User: The target is dynein light chain from Protostomia.

Target sequence: MIRDCDMSEEMQKEAVQQAERAVELHTVEKDIAQYIKKQFDKKYSPPWHCIVGQNFGSYVTHESNHFIYFYVGNLAILLFKTG

Starting binder sequence: SEKFKEKLTDDVRKEILDMMNKVLEEEGEEPLEFDELEFDEEALENPPQYASEDDDGSIKYGFPHKANGYLFIIIIEEETMEVRLFYRKLKENQ

Predicted structure:
């Protein structure tokens, strides 16, 4: 479920698809985050950053370029670009 | 090793606050008070994990925190408690 997004529809679909693939391949949240980040670094202009956890402590509710906050199951995923 | 929650002392929290307030001051925004930088207890017990560009074996946690028109992303290295701050100005929904 996508909570906040400031990305193209194509990039949104890619983020969800890569996150779903990462969860299929990995159980450790660090490895899930690294998988997603590396896929985005390959396909789009780096650098990308990914944070994965069950509870971020607060909602992230705002749009900015190249930013998406969403869930895969109970895992919260924040994926964003700098530079 | 010591639990992360126990390592996140008031001194470390003050350091983070000072870093955030430097950004806010440079941008002309109100500074945060110490009690406005809160970490959710469940997140401290099982912190969100940040993917590092360097595969140096370190464990890094990431905490998003919205304040005064900015999204801060606080990265803390578990072993050293070194802090890195990303931030971005938030847009009002238009």

Advisor: All structures and outcomes here come from a model's predictions, with no binding measured.

User: Trial 1 is K91R, at a binder loop residue that grazes target D6, E63 and N65. What happens?

Advisor: The modelled interface is about level, so the starting design remains the baseline. R91 finds no steady partner, suggesting a peripheral position. Elsewhere, binder D55 gains a hydrogen bond to target Q34.

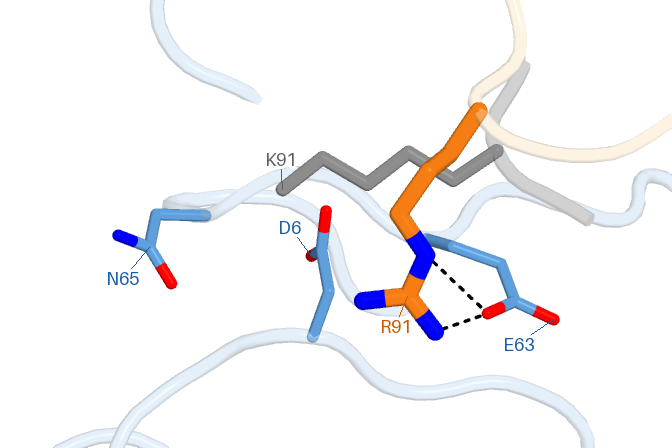
K91R near target D6, E63 and N65, with the old side chain gray, the new one orange and target residues blue. These views use one predicted model apiece and draw its polar contacts as dashes; the discussion ignores those that don't recur across predictions.

User: Trial 2 combines P47K, E53Q, L71A and F86L. Loop residues P47 and E53 brush the target, while strand residue L71 rests on target V60 and F67, and F86 on target H49, F80 and T82.

Advisor: The modelled interface deteriorates sharply, with no reliable placement of the binder. Shrinking two hydrophobic side chains may remove needed packing, but no change is isolated.

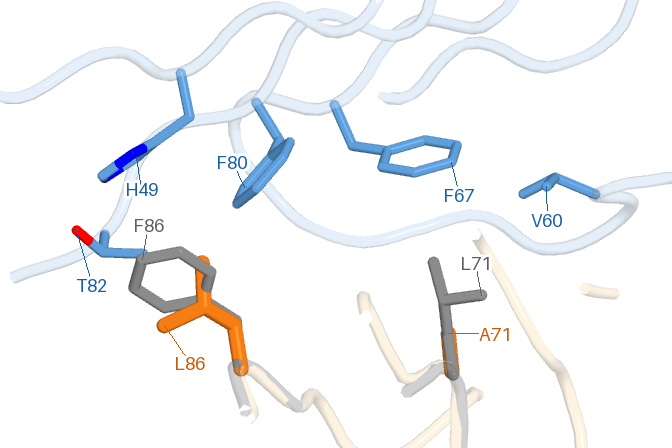
F86L and L71A, overlaid on the baseline pose, with target H49, V60, F67, F80 and T82.

User: Trial 3 is L71V alone, at the leucine against target V60 and F67.

Advisor: The modelled interface improves, and V71 enters the baseline. It only skims target Y59 and F67, so added contact does not explain the gain. Valine's preference for strands may help.

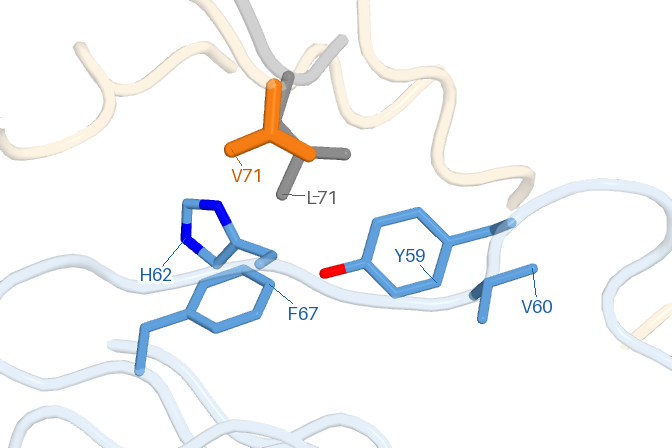
L71V with target Y59, V60, H62 and F67.

User: What about D40S in trial 4? This loop aspartate hydrogen-bonds to target N55 and lies against G57.

Advisor: The modelled interface deteriorates. S40 just brushes target G57, though binder E42 now packs against target N55. Serine is probably too short to keep the hydrogen bond.

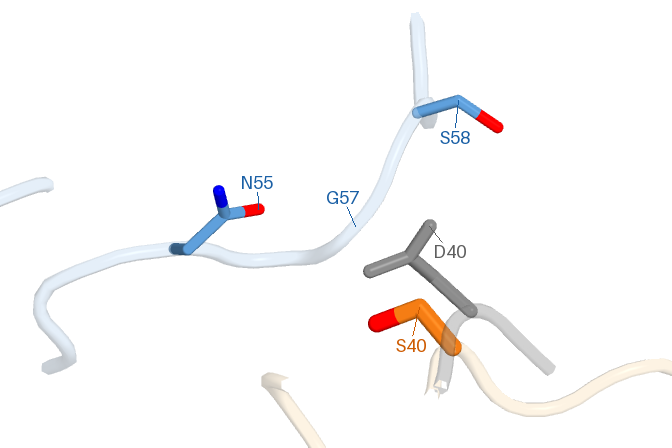
D40S with target N55, G57 and S58.

User: Trial 5 brings N46Q, Q49W, Y50F and V71S. N46 and V71 touch the target lightly. In the binder's first strand, Q49 contacts target K30 and pairs backbones with V52, while Y50 hydrogen-bonds to target H49 and packs against H49 and I51.

Advisor: The modelled interface deteriorates, and the binder sits differently. W49 pairs with the backbone of target F56 and S58, F50 meets target D4, F67 and Y69, S71 grazes target I2, and Q46 has no stable contact. Losing the original strand pairing may be the cost, though the responsible change is unclear.

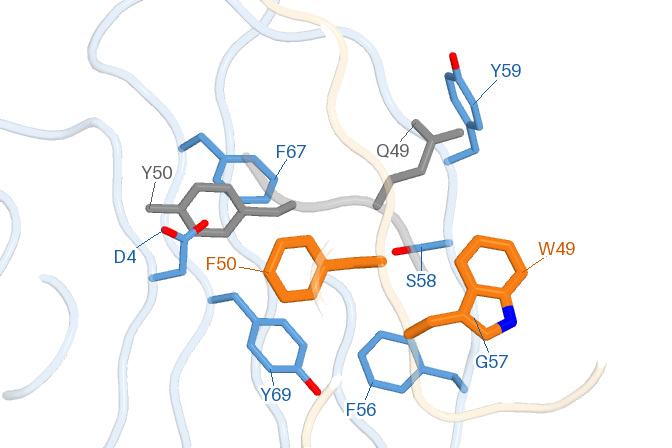
Q49W and Y50F, with the old binder overlaid on the variant's pose, near target F56, S58, F67 and Y69.

User: Trial 6 is R88K. This strand arginine hydrogen-bonds to the backbone of target N65 and K81.

Advisor: The modelled interface holds steady, and R88 stays. Lysine keeps those bonds and packs against target S64 and F80, so it seems to fill the same role.

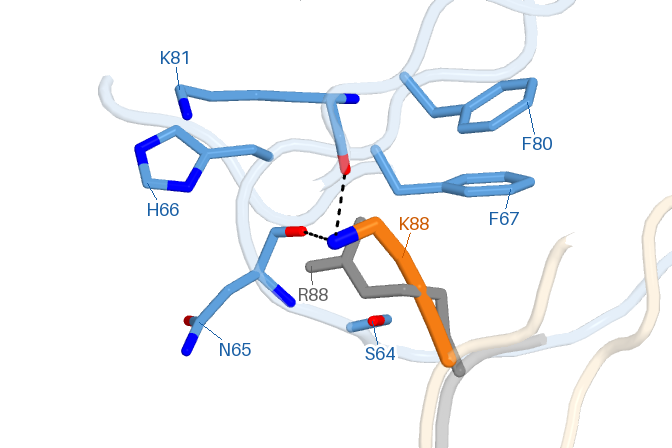
R88K with target S64, N65, F80 and K81.

User: Trial 7 makes P48K, where proline rests on target F56 just before the binder's first strand.

Advisor: Here the modelled interface deteriorates severely, leaving no dependable pose. Proline probably offers the aromatic ring a compact nonpolar surface and stiffens the loop, which a flexible, charged lysine would not.

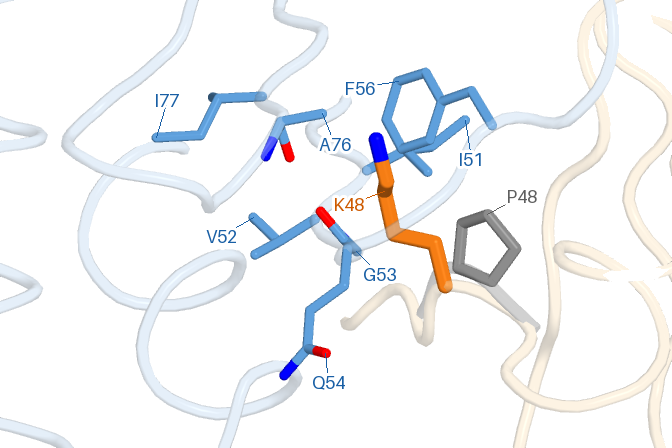
P48K, overlaid on the baseline pose, near target V52, Q54 and F56.

User: Trial 8 joins E53H, V71T, I73R and L90K. E53 forms a salt bridge with target K37, strand residue I73 packs against target F80, and V71 and L90 make glancing contacts.

Advisor: The modelled interface deteriorates greatly, and the binder's position becomes uncertain. Losing the salt bridge and putting charge beside F80 are both plausible causes, and this trial cannot separate them.

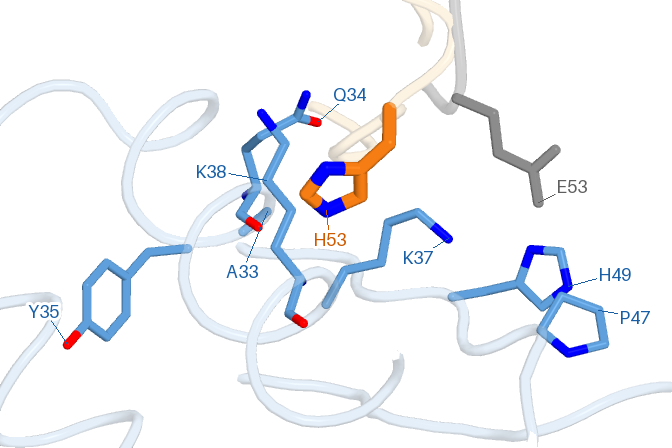
E53H, overlaid on the baseline pose, near target Q34, K37 and H49.

User: Trial 9 is D40N, Q49R, G62F and R88L. D40 bonds to target N55, Q49 to target K30 and V52, and R88 to target N65 and K81. G62, in a strand, grazes target I51.

Advisor: Again the modelled interface deteriorates sharply, without a trustworthy pose. A ring replacing glycine could crowd the interface, but the other changes may contribute.

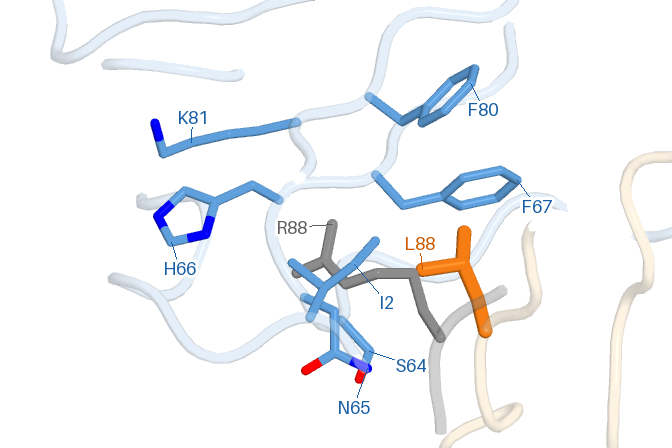
R88L with target S64, N65, F80 and K81.

User: Trial 10 combines P48S, F86Y, R88W and K89D. P48 sits on target F56, F86 on target H49, F80 and T82, R88 bonds to the target backbone, and K89 brushes target E63 and S64.

Advisor: The modelled interface deteriorates badly, and no convincing pose emerges. Losing the proline is a suspect, given trial 7, as is added bulk at 86 and 88.

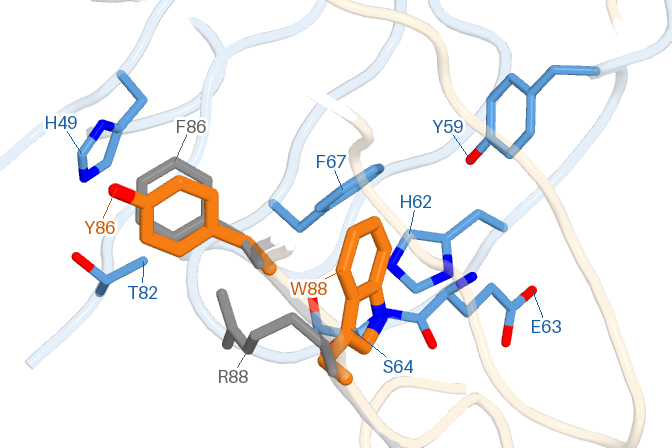
R88W and F86Y, overlaid on the baseline pose, near target H49, S64, F67 and T82.

User: Trial 11 is Y50F by itself, removing the hydroxyl from the tyrosine at target H49 and I51.

Advisor: The modelled interface deteriorates. F50 still packs against both, but the hydrogen bond to target H49 disappears, as does binder F86's contact with that histidine. The hydroxyl may hold H49 in place for its neighbours.

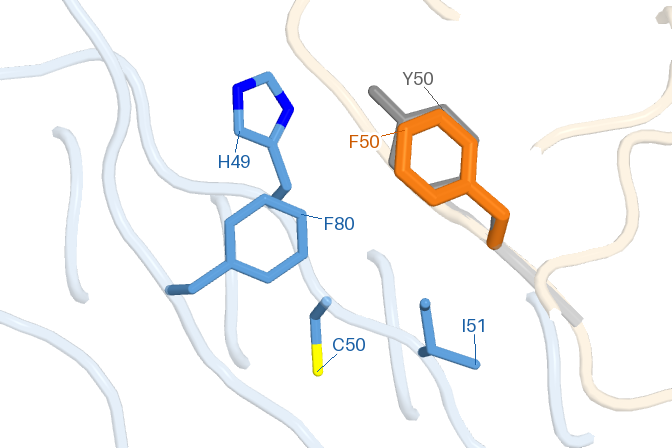
Y50F with target H49, C50, I51 and F80.

User: And G62W in trial 12, at the glycine that grazes target I51?

Advisor: The modelled interface deteriorates steeply, with no reliable pose. There is probably no room for a large ring here, which also fits the trial containing G62F.

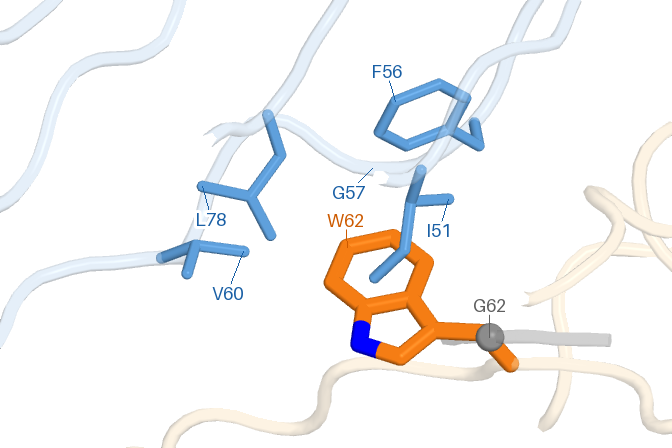
G62W with target I51, F56, V60 and L78.

User: Trial 13 is R88F, replacing the arginine that bonds to the backbone of target N65 and K81.

Advisor: The modelled interface improves, and F88 joins V71 in the baseline. The hydrogen bonds give way to packing against target H66 and F80. A phenyl ring appears to suit these aromatic neighbours better than a charged chain does.

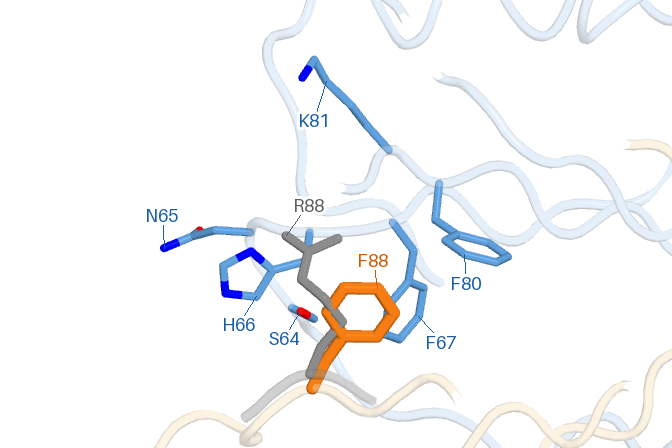
R88F with target N65, H66, F80 and K81.

User: Trial 14 makes V71I, I75V, F88L and L90M. V71 now packs against target F67 and F88 against target H66 and F80, while I75 and L90 skim target I51 and E63, respectively.

Advisor: The modelled interface deteriorates. I71 moves to target V60 and H62, L88 meets target F67 and F80, V75 loses steady contact, and M90 remains marginal. Even these conservative swaps may spoil the fit, though none can be singled out.

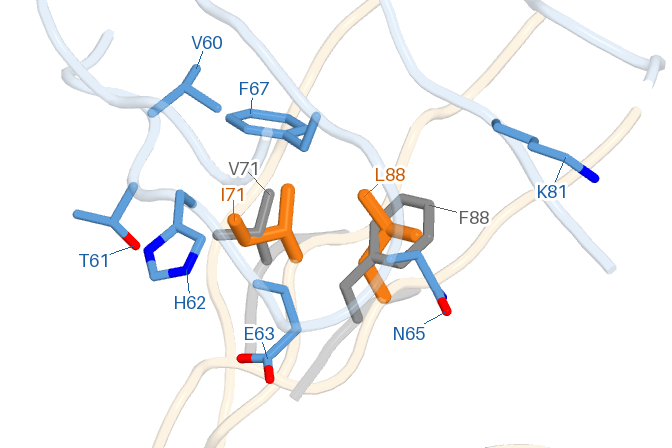
F88L and V71I with target V60, H62, F67 and K81.

User: Trial 15 is Q49R alone. Q49 lies against target E29 and K30 and pairs backbones with V52.

Advisor: The modelled interface is essentially unchanged, so Q49 stays. Arginine keeps the same contacts, with no salt bridge to target E29. Backbone pairing probably matters most here.

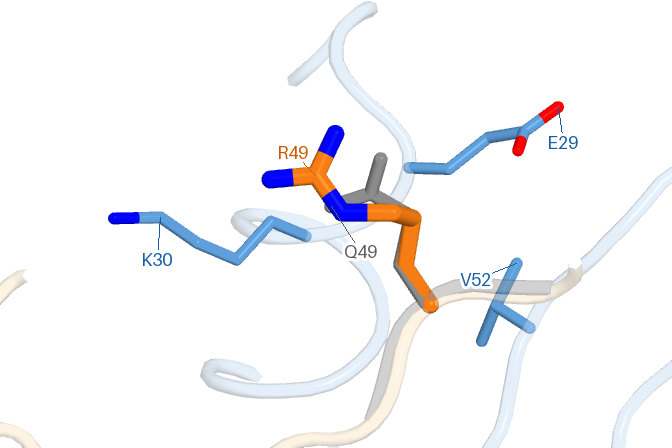
Q49R with target E29, K30 and V52.

User: Trial 16 combines A43V, Q49K, S58T and K66R. Helix residue A43 grazes target N55, Q49 contacts target E29, K30 and V52, the backbone of S58 bonds to target K30, and K66 brushes target V60 and H62.

Advisor: The modelled interface improves, and all four enter the baseline. V43 packs against target N55 and G57, K49 adds a salt bridge to target E29, and binder D40 bonds to the backbone of target S58. T58 and R66 touch only lightly. The added packing and charge pairing may both help, but neither is tested alone.

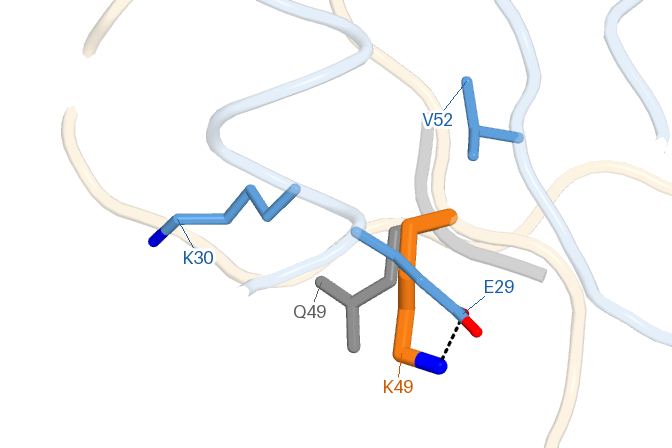
Q49K with target E29, K30 and V52.

User: Trial 17 is F86P, at the strand residue covering target H49, F80 and T82.

Advisor: The modelled interface deteriorates heavily. P86 merely grazes target T82, binder V71 loses target F67, and binder D40 loses target S58. Proline removes the ring and likely distorts the strand.

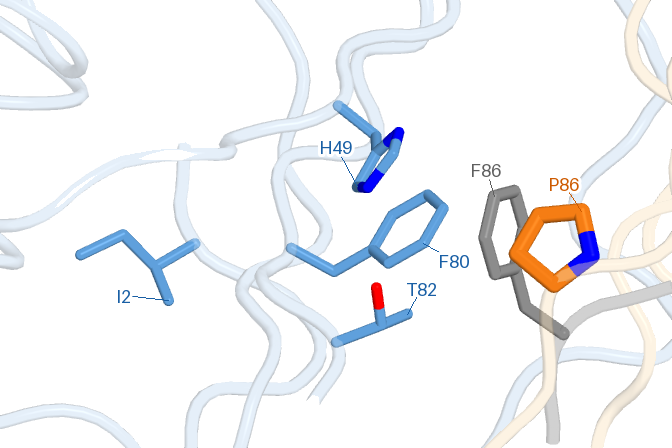
F86P with target I2, H49, F80 and T82.

User: Trial 18 is R66Q, at a strand residue lightly touching target Y59 and H62.

Advisor: The modelled interface stays about the same, so R66 remains. Q66 packs against target V60 and T61 and bonds to the T61 backbone. Binder D40 and K89 lose their hydrogen bonds to target S58 and H66, respectively, perhaps offsetting that gain.

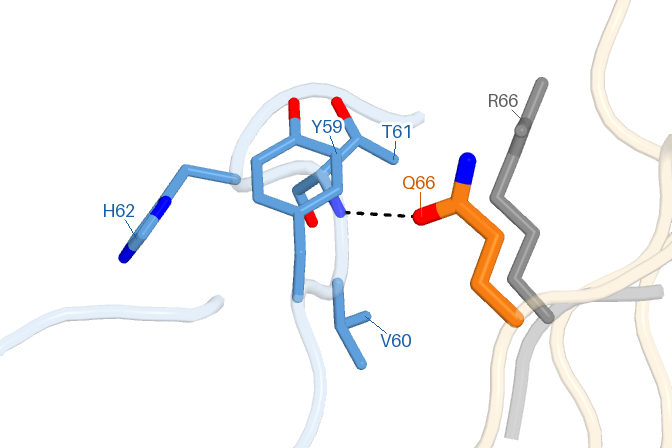
R66Q with target Y59, V60, T61 and H62.

User: Which design is best overall?

Advisor: The design from trial 16, carrying A43V, Q49K, S58T, K66R, L71V and R88F. Its modelled interface is confidently placed and greatly improved over the start.

Its sequence is: SEKFKEKLTDDVRKEILDMMNKVLEEEGEEPLEFDELEFDEEVLENPPKYASEDDDGTIKYGFPHRANGYVFIIIIEEETMEVRLFYFKLKENQ

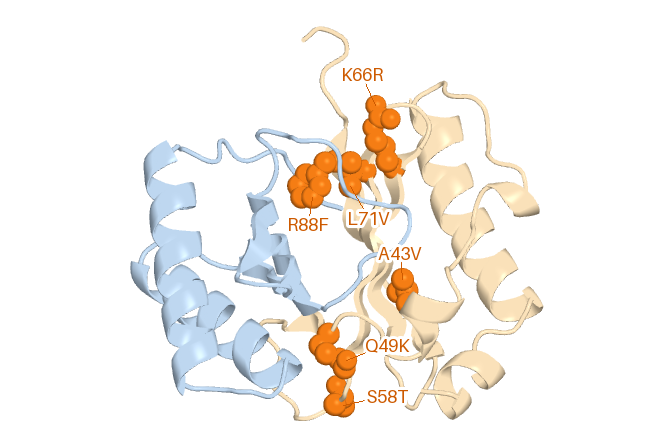
The final complex, with the target pale blue, the binder pale orange and side chains that differ from the start as orange spheres.

User: What does this target want from a binder?

Advisor: The predictions favor a binder strand at 49 to 51 pairing with target V52 and C50. Tyrosine at 50 bonds to target H49, and proline at 48 meets target F56. Position 49 accepts glutamine or arginine, while lysine, in the best design, reaches target E29.

They also favor nonpolar packing, with binder F86, F88 and I73 around target F80, V71 against target F67, and P64 against target F56 and L78. At the edge, binder D40 supplies a hydrogen bond and V43 rests on target N55 and G57. Binder positions 66 and 91 tolerate the polar swaps tried.

The predictions argue against bulk at binder position 62, lysine at 48, proline at 86, serine at 40, and removing the hydroxyl of Y50.